Side-chain swaps in a nanobody modelled against a DUF4242 protein

The starting design was a nanobody of 122 residues, modelled with its CDR2 and CDR3 loops against a DUF4242 domain-containing protein from a Dehalococcoidia bacterium. Every structure and outcome described here was predicted by computer, and none was tested in the laboratory. Residues are numbered sequentially along each chain, without an antibody numbering scheme.

Target sequence: MGLYKVRRVVGELAQDEVDAAALRSIWCLSDYPNVTWHHSMWDKEAGELICLYEAPNEEIIREHAEAARLPCDEVREVSFIDPQEYLHG

Starting nanobody sequence: QVQLQESGGGLVQAGGSLRLSCAAAGRTDSLLSVGWFRQAPGKEREFVGTMYLSSGTTYYADSVKGRFIISRDNAKNTVYLQMNSLKPEDTAVYYCAAAEGLGIKPEDFEYWGQGTQVTVSS

Predicted complex (target, then binder):
């Protein structure tokens, strides 16, 4: 299991397109029980979605993206840095 | 199960206008977007613009922004590319493409037309 960042080049979207894509993605995830979607960031100015997943490997993330009709322009394993781990007191 | 047919290409002088049409047939109810791409000889296929069909939201490459306009006629299942203030650099084969999902790159589109030639003379 690893944590993966997925960059998706989508251009300009309205909220309706984002909502539809999210619902399709969730529906497709029922076929991928080892994949957990954490959340996504929508960079409207860059025309990109940055999505964060836990998954066994990159290939399963790309398979899910194909099923959900989502662009999969970059997939990289990443580590999360949580500020809470550095608070003392 | 979607067929796309471009039309409206031709020869035009610089500063002129053309309107390309993209007629869609088949199972078009699943389509989310239509895009226009172009390819000049010896170059890679280049993004021109897209329309997301639910909202009508359009997005254009910087090189054509303000000069090209994507519109549609839902009754005819047709999307148009109005090309104004044409330049010799706009000379290319223009392709209509359609997708069932998100994205603006050629690989994000499942269905493609055969292309129509646009030639802009100086």
């Amino acid at each position: 299991m690893g944590l993966y960042k997925v960059r998706r080049v989508v251009g300009e979207l309205a909220q309706d397109e984002v909502d539809a894509a999210a619902l399709r993605s969730i529906w497709c995830l029922s076929d991928y029980p080892n994949v957990t979607w954490h959340h996504s960031m929508w960079d409207k100015e860059a025309g990109e979605l940055i999505c964060l997943y836990e998954a066994p490997n990159e290939e399963i993330i790309r398979e899910h993206a194909e099923a959900a009709r989502l662009p999969c322009d970059e997939v990289r394993e990443v580590s999360f840095i949580d500020p809470q781990e550095y608070l003392h007191g | 199960q979607v067929q796309l047919q471009e039309s409206g290409g031709g020869l035009v002088q610089a500063g002129g206008s053309l309107r390309l049409s993209c007629a869609a047939a088949g199972r078009t109810d699943s389509l989310l977007s239509v895009g226009w791409f172009r390819q000049a000889p010896g170059k890679e296929r280049e993004f021109v613009g897209t329309m997301y069909l639910s909202s009508g939201t359009t997005y254009y490459a910087d090189s054509v922004k303000g000069r090209f306009i994507i519109s549609r006629d839902n009754a005819k299942n047709t999307v148009y590319l109005q090309m104004n203030s044409l330049k010799p650099e706009d000379t290319a084969v223009y392709y209509c493409a359609a997708a069932e999902g998100l994205g603006i790159k050629p690989e994000d589109f499942e269905y493609w037309g055969q292309g129509t030639q646009v030639t802009v003379s100086s």

In CDR2, Tyr52 lay against the target's Leu13 and helical Glu17 and hydrogen bonded to the backbone of Val10. The binder's Ser55 hydrogen bonded to Glu17, while Thr57 and Tyr59 covered the target loop around Gly11 and Glu12. In CDR3, Leu102 nestled among the target's Val10, Leu13, Ala21, Leu70 and Pro71 and made a backbone hydrogen bond with Arg69. The binder's Ile104 rested on Val9 and Gly11, and Asp108 on Pro71. Salt bridges joined the binder's Glu100 and Glu110 to Arg69, and Lys105 to Asp73.

In each round, swaps were made in the best design so far, called the reference, and the variant was compared with it.

1. Swapping Glu100 to Tyr and Glu107 to Arg in CDR3 raised predicted affinity, and the variant became the reference. Glu100 had formed a salt bridge with the target's Arg69 and a backbone hydrogen bond to Arg24, whereas Tyr100 hydrogen bonded to Arg69 through its backbone. Position 107 went from no stable contact to grazing the target's Cys72. Removing two acids may have suited a target rich in acidic residues, but neither swap could be credited individually.

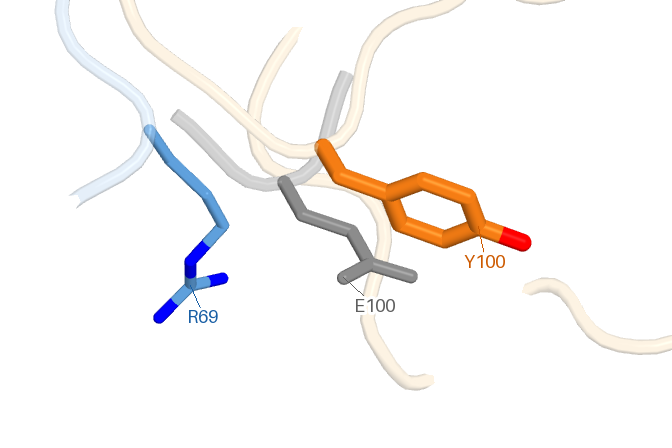
Glu100 to Tyr beside the target's Arg69, with the old side chain in gray, the new one in orange and target residues in blue. Only one of the repeated predictions is pictured each time, with dashes for its possible hydrogen bonds; the description keeps to bonds found in a majority of the models.

2. Tyr52 to Met, a single swap in CDR2, was favored by the calculation and carried forward. Methionine kept the contacts with the target's Leu13 and Glu17 but gave up the hydrogen bond to the Val10 backbone. Meanwhile the binder's Ser54 and the backbone of Ser55 gained hydrogen bonds to Glu17. A slimmer, flexible side chain plausibly let the loop settle more comfortably against the helix.

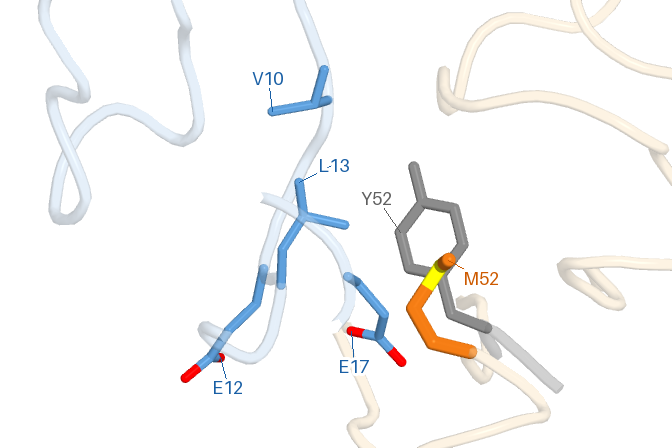
Tyr52 to Met with the target's Val10, Glu12, Leu13 and Glu17.

3. With Gly101 to Trp and Leu102 to Trp, the design underperformed badly in silico and was set aside. Gly101 had only brushed the target's Arg69, while Leu102 had occupied the hydrophobic patch of Val10, Leu13 and Leu70. The variant could not be placed reliably on the target, so its contacts were unknown. Two adjacent indole rings were probably too bulky for this part of CDR3.

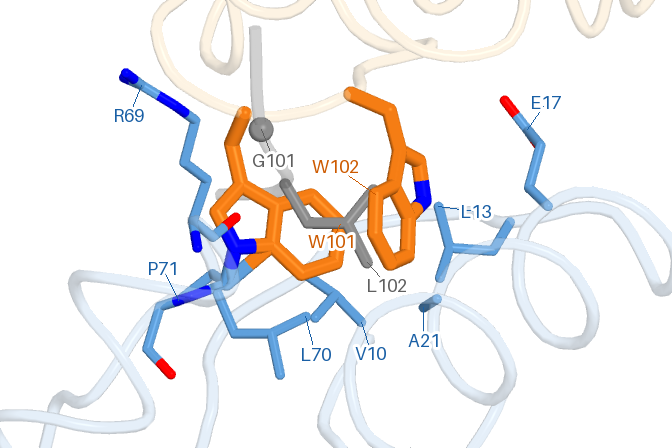
Leu102 to Trp and Gly101 to Trp near the target's Val10, Leu13, Ala21, Arg69, Leu70 and Pro71.

4. The variant combining Ser54 to Pro and Tyr100 to Leu was predicted to bind more tightly and replaced the reference. Ser54 had hydrogen bonded to the target's Glu17, which proline merely skimmed. Leu100 lay against Arg69, as the tyrosine had, but without its backbone hydrogen bond. The loss of two hydrogen bonds did not account for a gain. Proline may have stiffened CDR2, or leucine may have suited the aliphatic stem of the arginine.

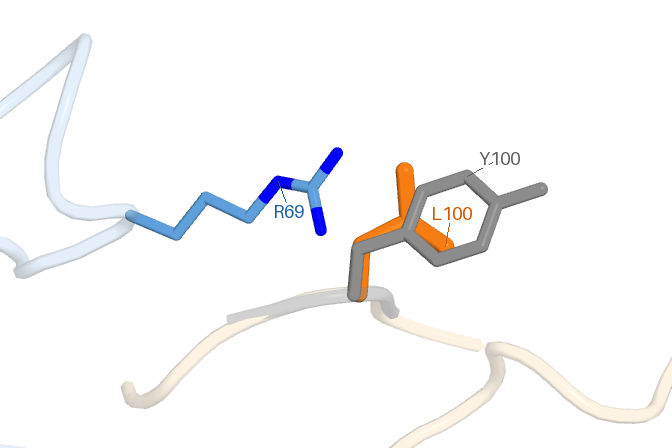
Tyr100 to Leu beside the target's Arg69.

5. Tyr59 to Trp together with Leu100 to Trp was strongly disfavored by the calculation, leaving the reference in place. Tyr59 had covered the target's Gly11 and Glu12, and Leu100 had leaned on Arg69. No dependable binding arrangement emerged for the variant. Either larger ring might have crowded its site, and the pair did not reveal which.

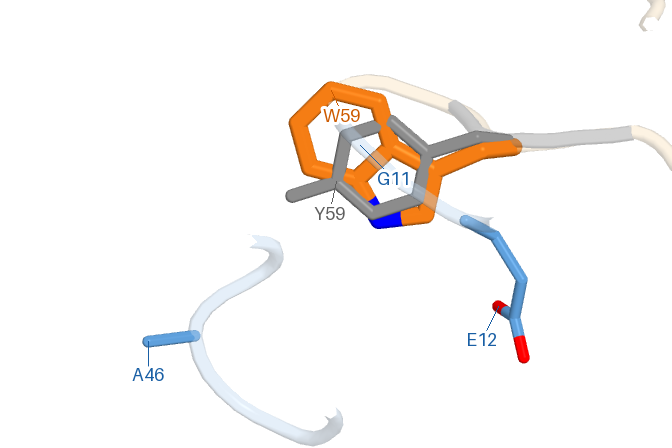
Tyr59 to Trp, with the variant laid onto the earlier design's pose, beside the target's Gly11, Glu12 and Ala46.

6. After Leu100 to Tyr and Gly103 to Ser, predicted affinity fell steeply and the swaps were dropped. The position of the variant on the target was uncertain. Since tyrosine at 100 had been accommodated beside Arg69 in earlier references, suspicion fell mainly on position 103. Glycine there lightly touched the target's Val9, Val10 and Pro71, and may have supplied a close approach or backbone turn unavailable to serine.

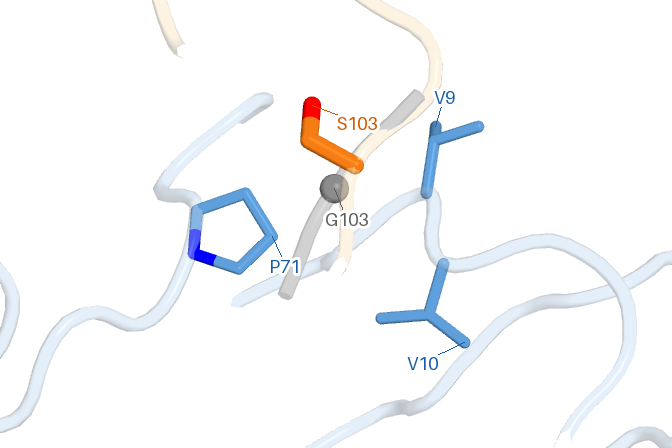
Gly103 to Ser, superimposed on the earlier design's pose, with the target's Val9, Val10 and Pro71.

7. Thr57 to Leu, made alone in CDR2, was expected to hurt binding considerably and was not kept. Threonine had sat against the target's Glu12, and the leucine variant yielded no trustworthy model of the complex. The swap exchanged a small polar side chain for a larger hydrophobic one, but the contacts offered no explanation for so large a loss.

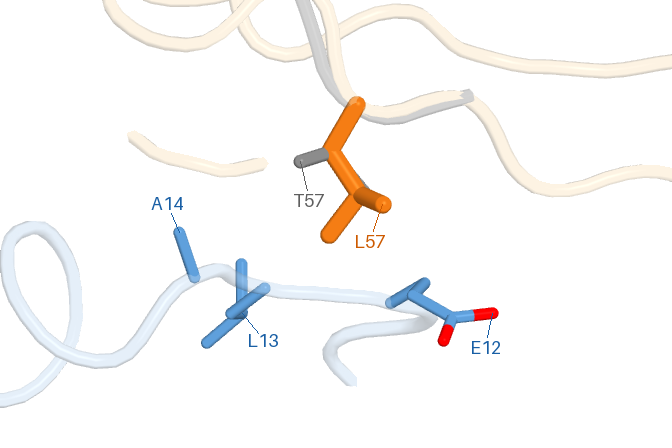
Thr57 to Leu, placed on the earlier design's pose, near the target's Glu12, Leu13 and Ala14.

8. Thr57 to Leu, now accompanied by Lys105 to Arg and Asp108 to Asn, outperformed the reference in silico, and all three swaps were retained. Leu57 extended the threonine's contact with the target's Glu12 to Leu13 and Ala14. Arg105 lost the lysine's contact with Val9 but preserved the salt bridge to Asp73, still near the like-charged Arg7. Asn108 removed a negative charge and only grazed Pro71, while the binder's Leu102 regained contact with Ala21. Given the previous round, the value of Leu57 evidently depended on one or both CDR3 swaps, for reasons the contacts left unclear.

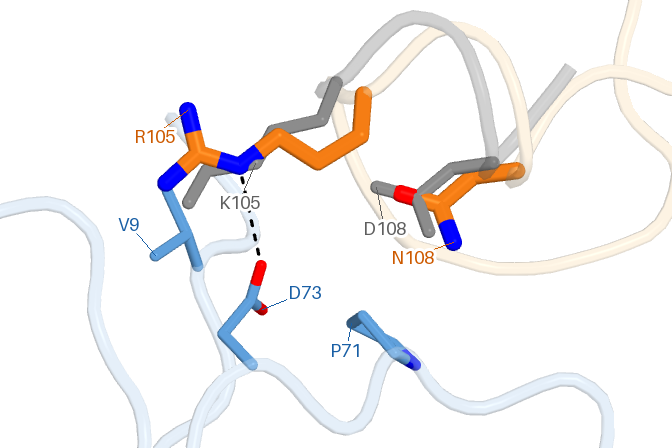
Lys105 to Arg and Asp108 to Asn with the target's Val9, Pro71 and Asp73.

9. Met52 to His with Ile104 to Met was predicted to bind far more weakly, and the reference stood. Met52 had lain across the target's Leu13 and Glu17, and Ile104 against Val9 on a strand. The variant had no convincing placement. A polar ring at 52 or the loss of a branched side chain at 104 could each have spoiled a hydrophobic contact.

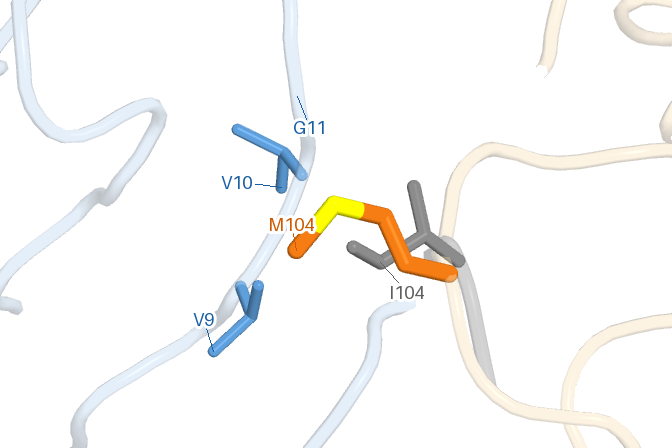
Ile104 to Met, overlaid on the earlier design's pose, beside the target's Val9, Val10 and Gly11.

10. The calculation heavily disfavored Met52 to Arg combined with Leu102 to Ala, and neither was adopted. Arg52 maintained contact with the target's Leu13 and Glu17 and added a salt bridge to the latter, although the binder's Pro54 and the Ser55 backbone lost their hold on that glutamate. Ala102 kept the backbone bond with Arg69 but none of the leucine's packing against Val10, Leu13, Ala21, Leu70 and Pro71. Emptying this patch was a likely cause, though the arginine may have contributed.

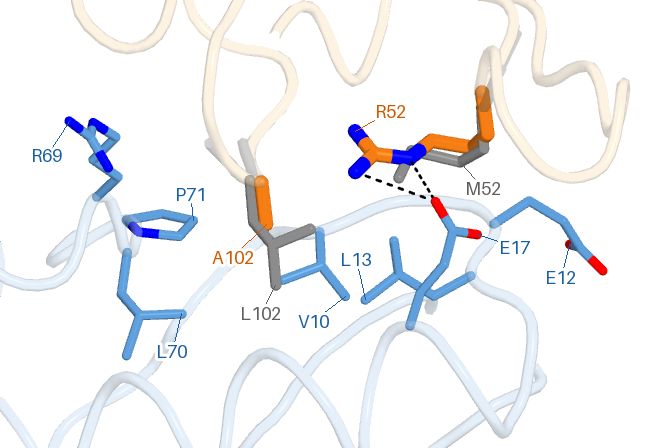
Leu102 to Ala and Met52 to Arg among the target's Val10, Leu13, Glu17, Arg69, Leu70 and Pro71.

11. Met52 to Arg paired with Leu57 to His also lowered predicted affinity sharply and was discarded. This time Arg52 hydrogen bonded to the backbone of the target's Val10 and touched Glu17, but left Leu13. His57 traded the leucine's packing along Glu12, Leu13 and Ala14 for glancing contacts with Ala14, Asp16 and Glu17. The binder's Pro54 and the Ser55 backbone again disengaged from Glu17, suggesting that arginine at 52 disturbed the seating of CDR2.

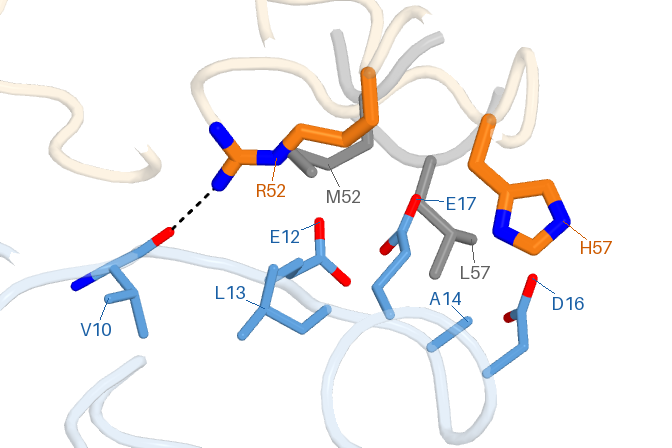
Met52 to Arg and Leu57 to His with the target's Val10, Glu12, Leu13, Ala14, Asp16 and Glu17.

12. A variant carrying Gly101 to Leu and Arg107 to Tyr underperformed by a wide margin in silico, so the reference was unchanged. Both new side chains made more contact than the old ones. Leu101 pressed against the target's Arg69, and Tyr107 hydrogen bonded to Asp73 and the Cys72 backbone, where the arginine had only brushed Glu66. However, the binder's Leu100 lost Arg69, and Leu102 lost Val10 and Ala21. The additions appeared to come at the expense of more central packing.

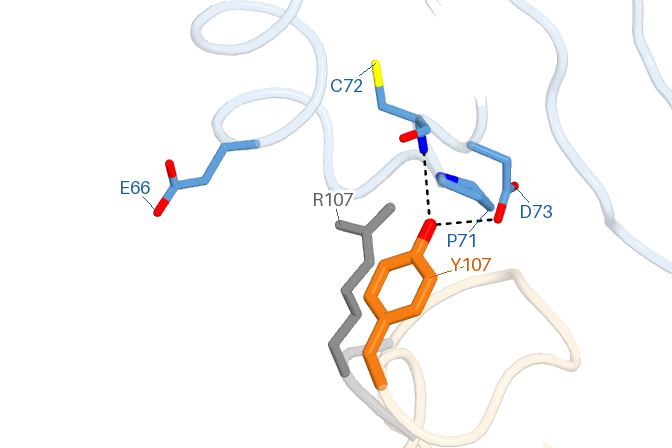
Arg107 to Tyr near the target's Glu66, Pro71, Cys72 and Asp73.

13. Leu100 to Tyr with Gly103 to Lys was expected to be very damaging to binding and was rejected. As in round 6, the complex could not be modelled with assurance. A long, charged side chain seemed ill suited to the space beside the target's Val9, Val10 and Pro71. Both replacements of Gly103 came with Tyr100, however, so the glycine's importance remained an inference.

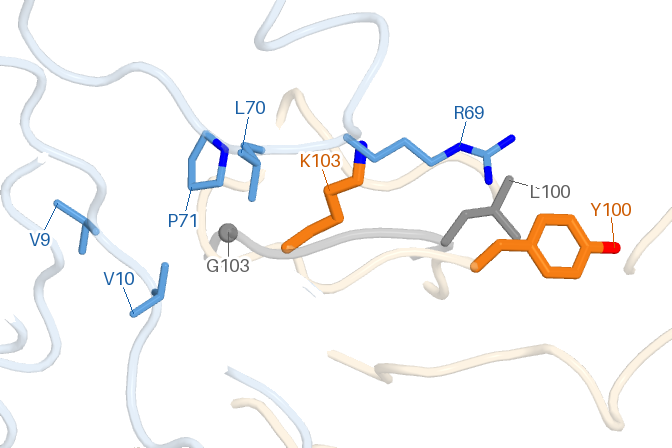
Gly103 to Lys and Leu100 to Tyr, laid onto the earlier design's pose, with the target's Val9, Val10, Arg69, Leu70 and Pro71.

14. Ile104 to Ser alone produced a large fall in predicted affinity, and isoleucine was kept. Serine scarcely reached the target's Val9, against which isoleucine had packed. The binder's Leu102 also lost Ala21 and Leu70, and Tyr59 lost Glu12, despite a new salt bridge from Arg107 to the target's Glu66. The hydrophobic bulk of Ile104 therefore seemed to support the wider interface as well as its own contact.

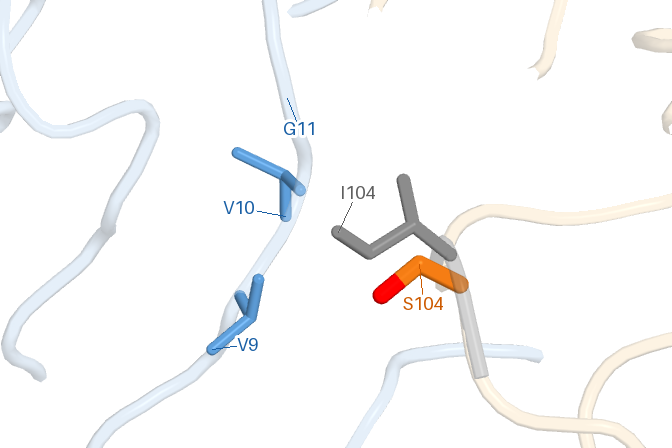
Ile104 to Ser beside the target's Val9, Val10 and Gly11.

15. Met52 to Tyr, restoring the starting residue, was predicted to bind much more weakly, and methionine stayed. Tyrosine kept the contacts with the target's Leu13 and Glu17, added Glu12 and recovered the hydrogen bond to the Val10 backbone. These gains did not explain the result, but it agreed with round 2. In two different backgrounds the calculation preferred the flexible methionine to the rigid aromatic ring.

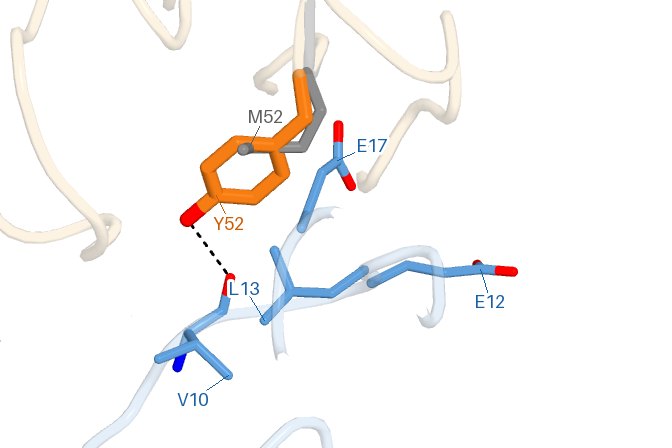
Met52 to Tyr with the target's Val10, Glu12, Leu13 and Glu17.

16. Thr58 to Glu left predicted affinity essentially unchanged, and the reference was retained. Both side chains made only marginal contact with the target's Glu12. Elsewhere, the binder's Arg107 gained a salt bridge to Asp73 and Leu102 lost contact with Leu70. Position 58 appeared peripheral enough to tolerate an added negative charge.

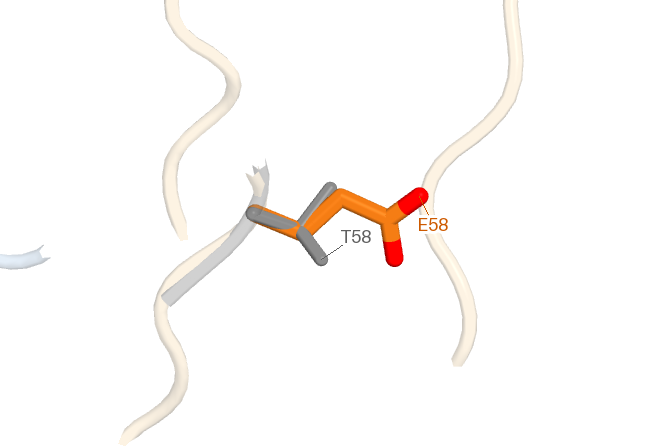
Thr58 to Glu, with no target residue close enough to be drawn.

The best design overall was the one from round 8, which far outperformed the start in silico and had a confidently predicted interface. It carried Met52, Pro54 and Leu57 in CDR2, and Leu100, Arg105, Arg107 and Asn108 in CDR3.

Final nanobody sequence: QVQLQESGGGLVQAGGSLRLSCAAAGRTDSLLSVGWFRQAPGKEREFVGTMMLPSGLTYYADSVKGRFIISRDNAKNTVYLQMNSLKPEDTAVYYCAAALGLGIRPRNFEYWGQGTQVTVSS

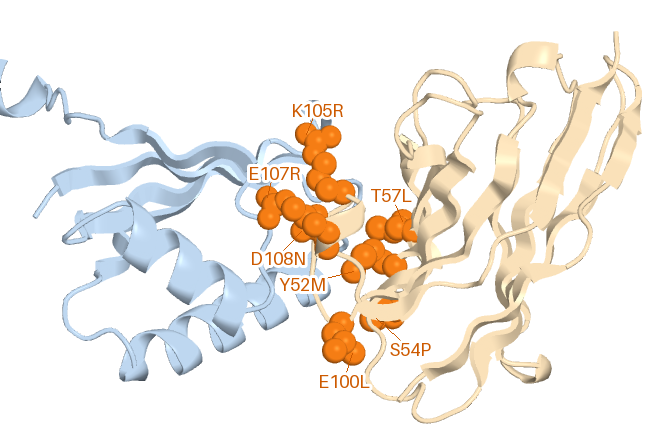
The whole final complex, with the target in pale blue, the binder in pale orange and the side chains that differ from the start as orange spheres.

Taken together, the predictions favored a binder that covered the target's hydrophobic surface with aliphatic side chains of moderate size. CDR3 carried this through Leu102 in the patch of Val10, Leu13, Ala21, Leu70 and Pro71, Ile104 against Val9, and Leu100 along Arg69. CDR2 supplied a flexible Met52 over Leu13 and Glu17, with Pro54 alongside and Tyr59 across Gly11 and Glu12. Leu57 was favored only in company with Arg105 and Asn108. The polar anchors were Ser55 at the target's Glu17, the Leu102 backbone at Arg69, and a basic residue at 105 facing Asp73.

The calculations argued against serine at 104 and tyrosine at 52. Less directly, since those swaps came in pairs, they argued against shrinking Leu102, replacing Gly101 or Gly103, introducing tryptophan at the interface, and placing arginine or histidine at 52. New hydrogen bonds and salt bridges did not rescue predicted binding when the central hydrophobic packing was lost.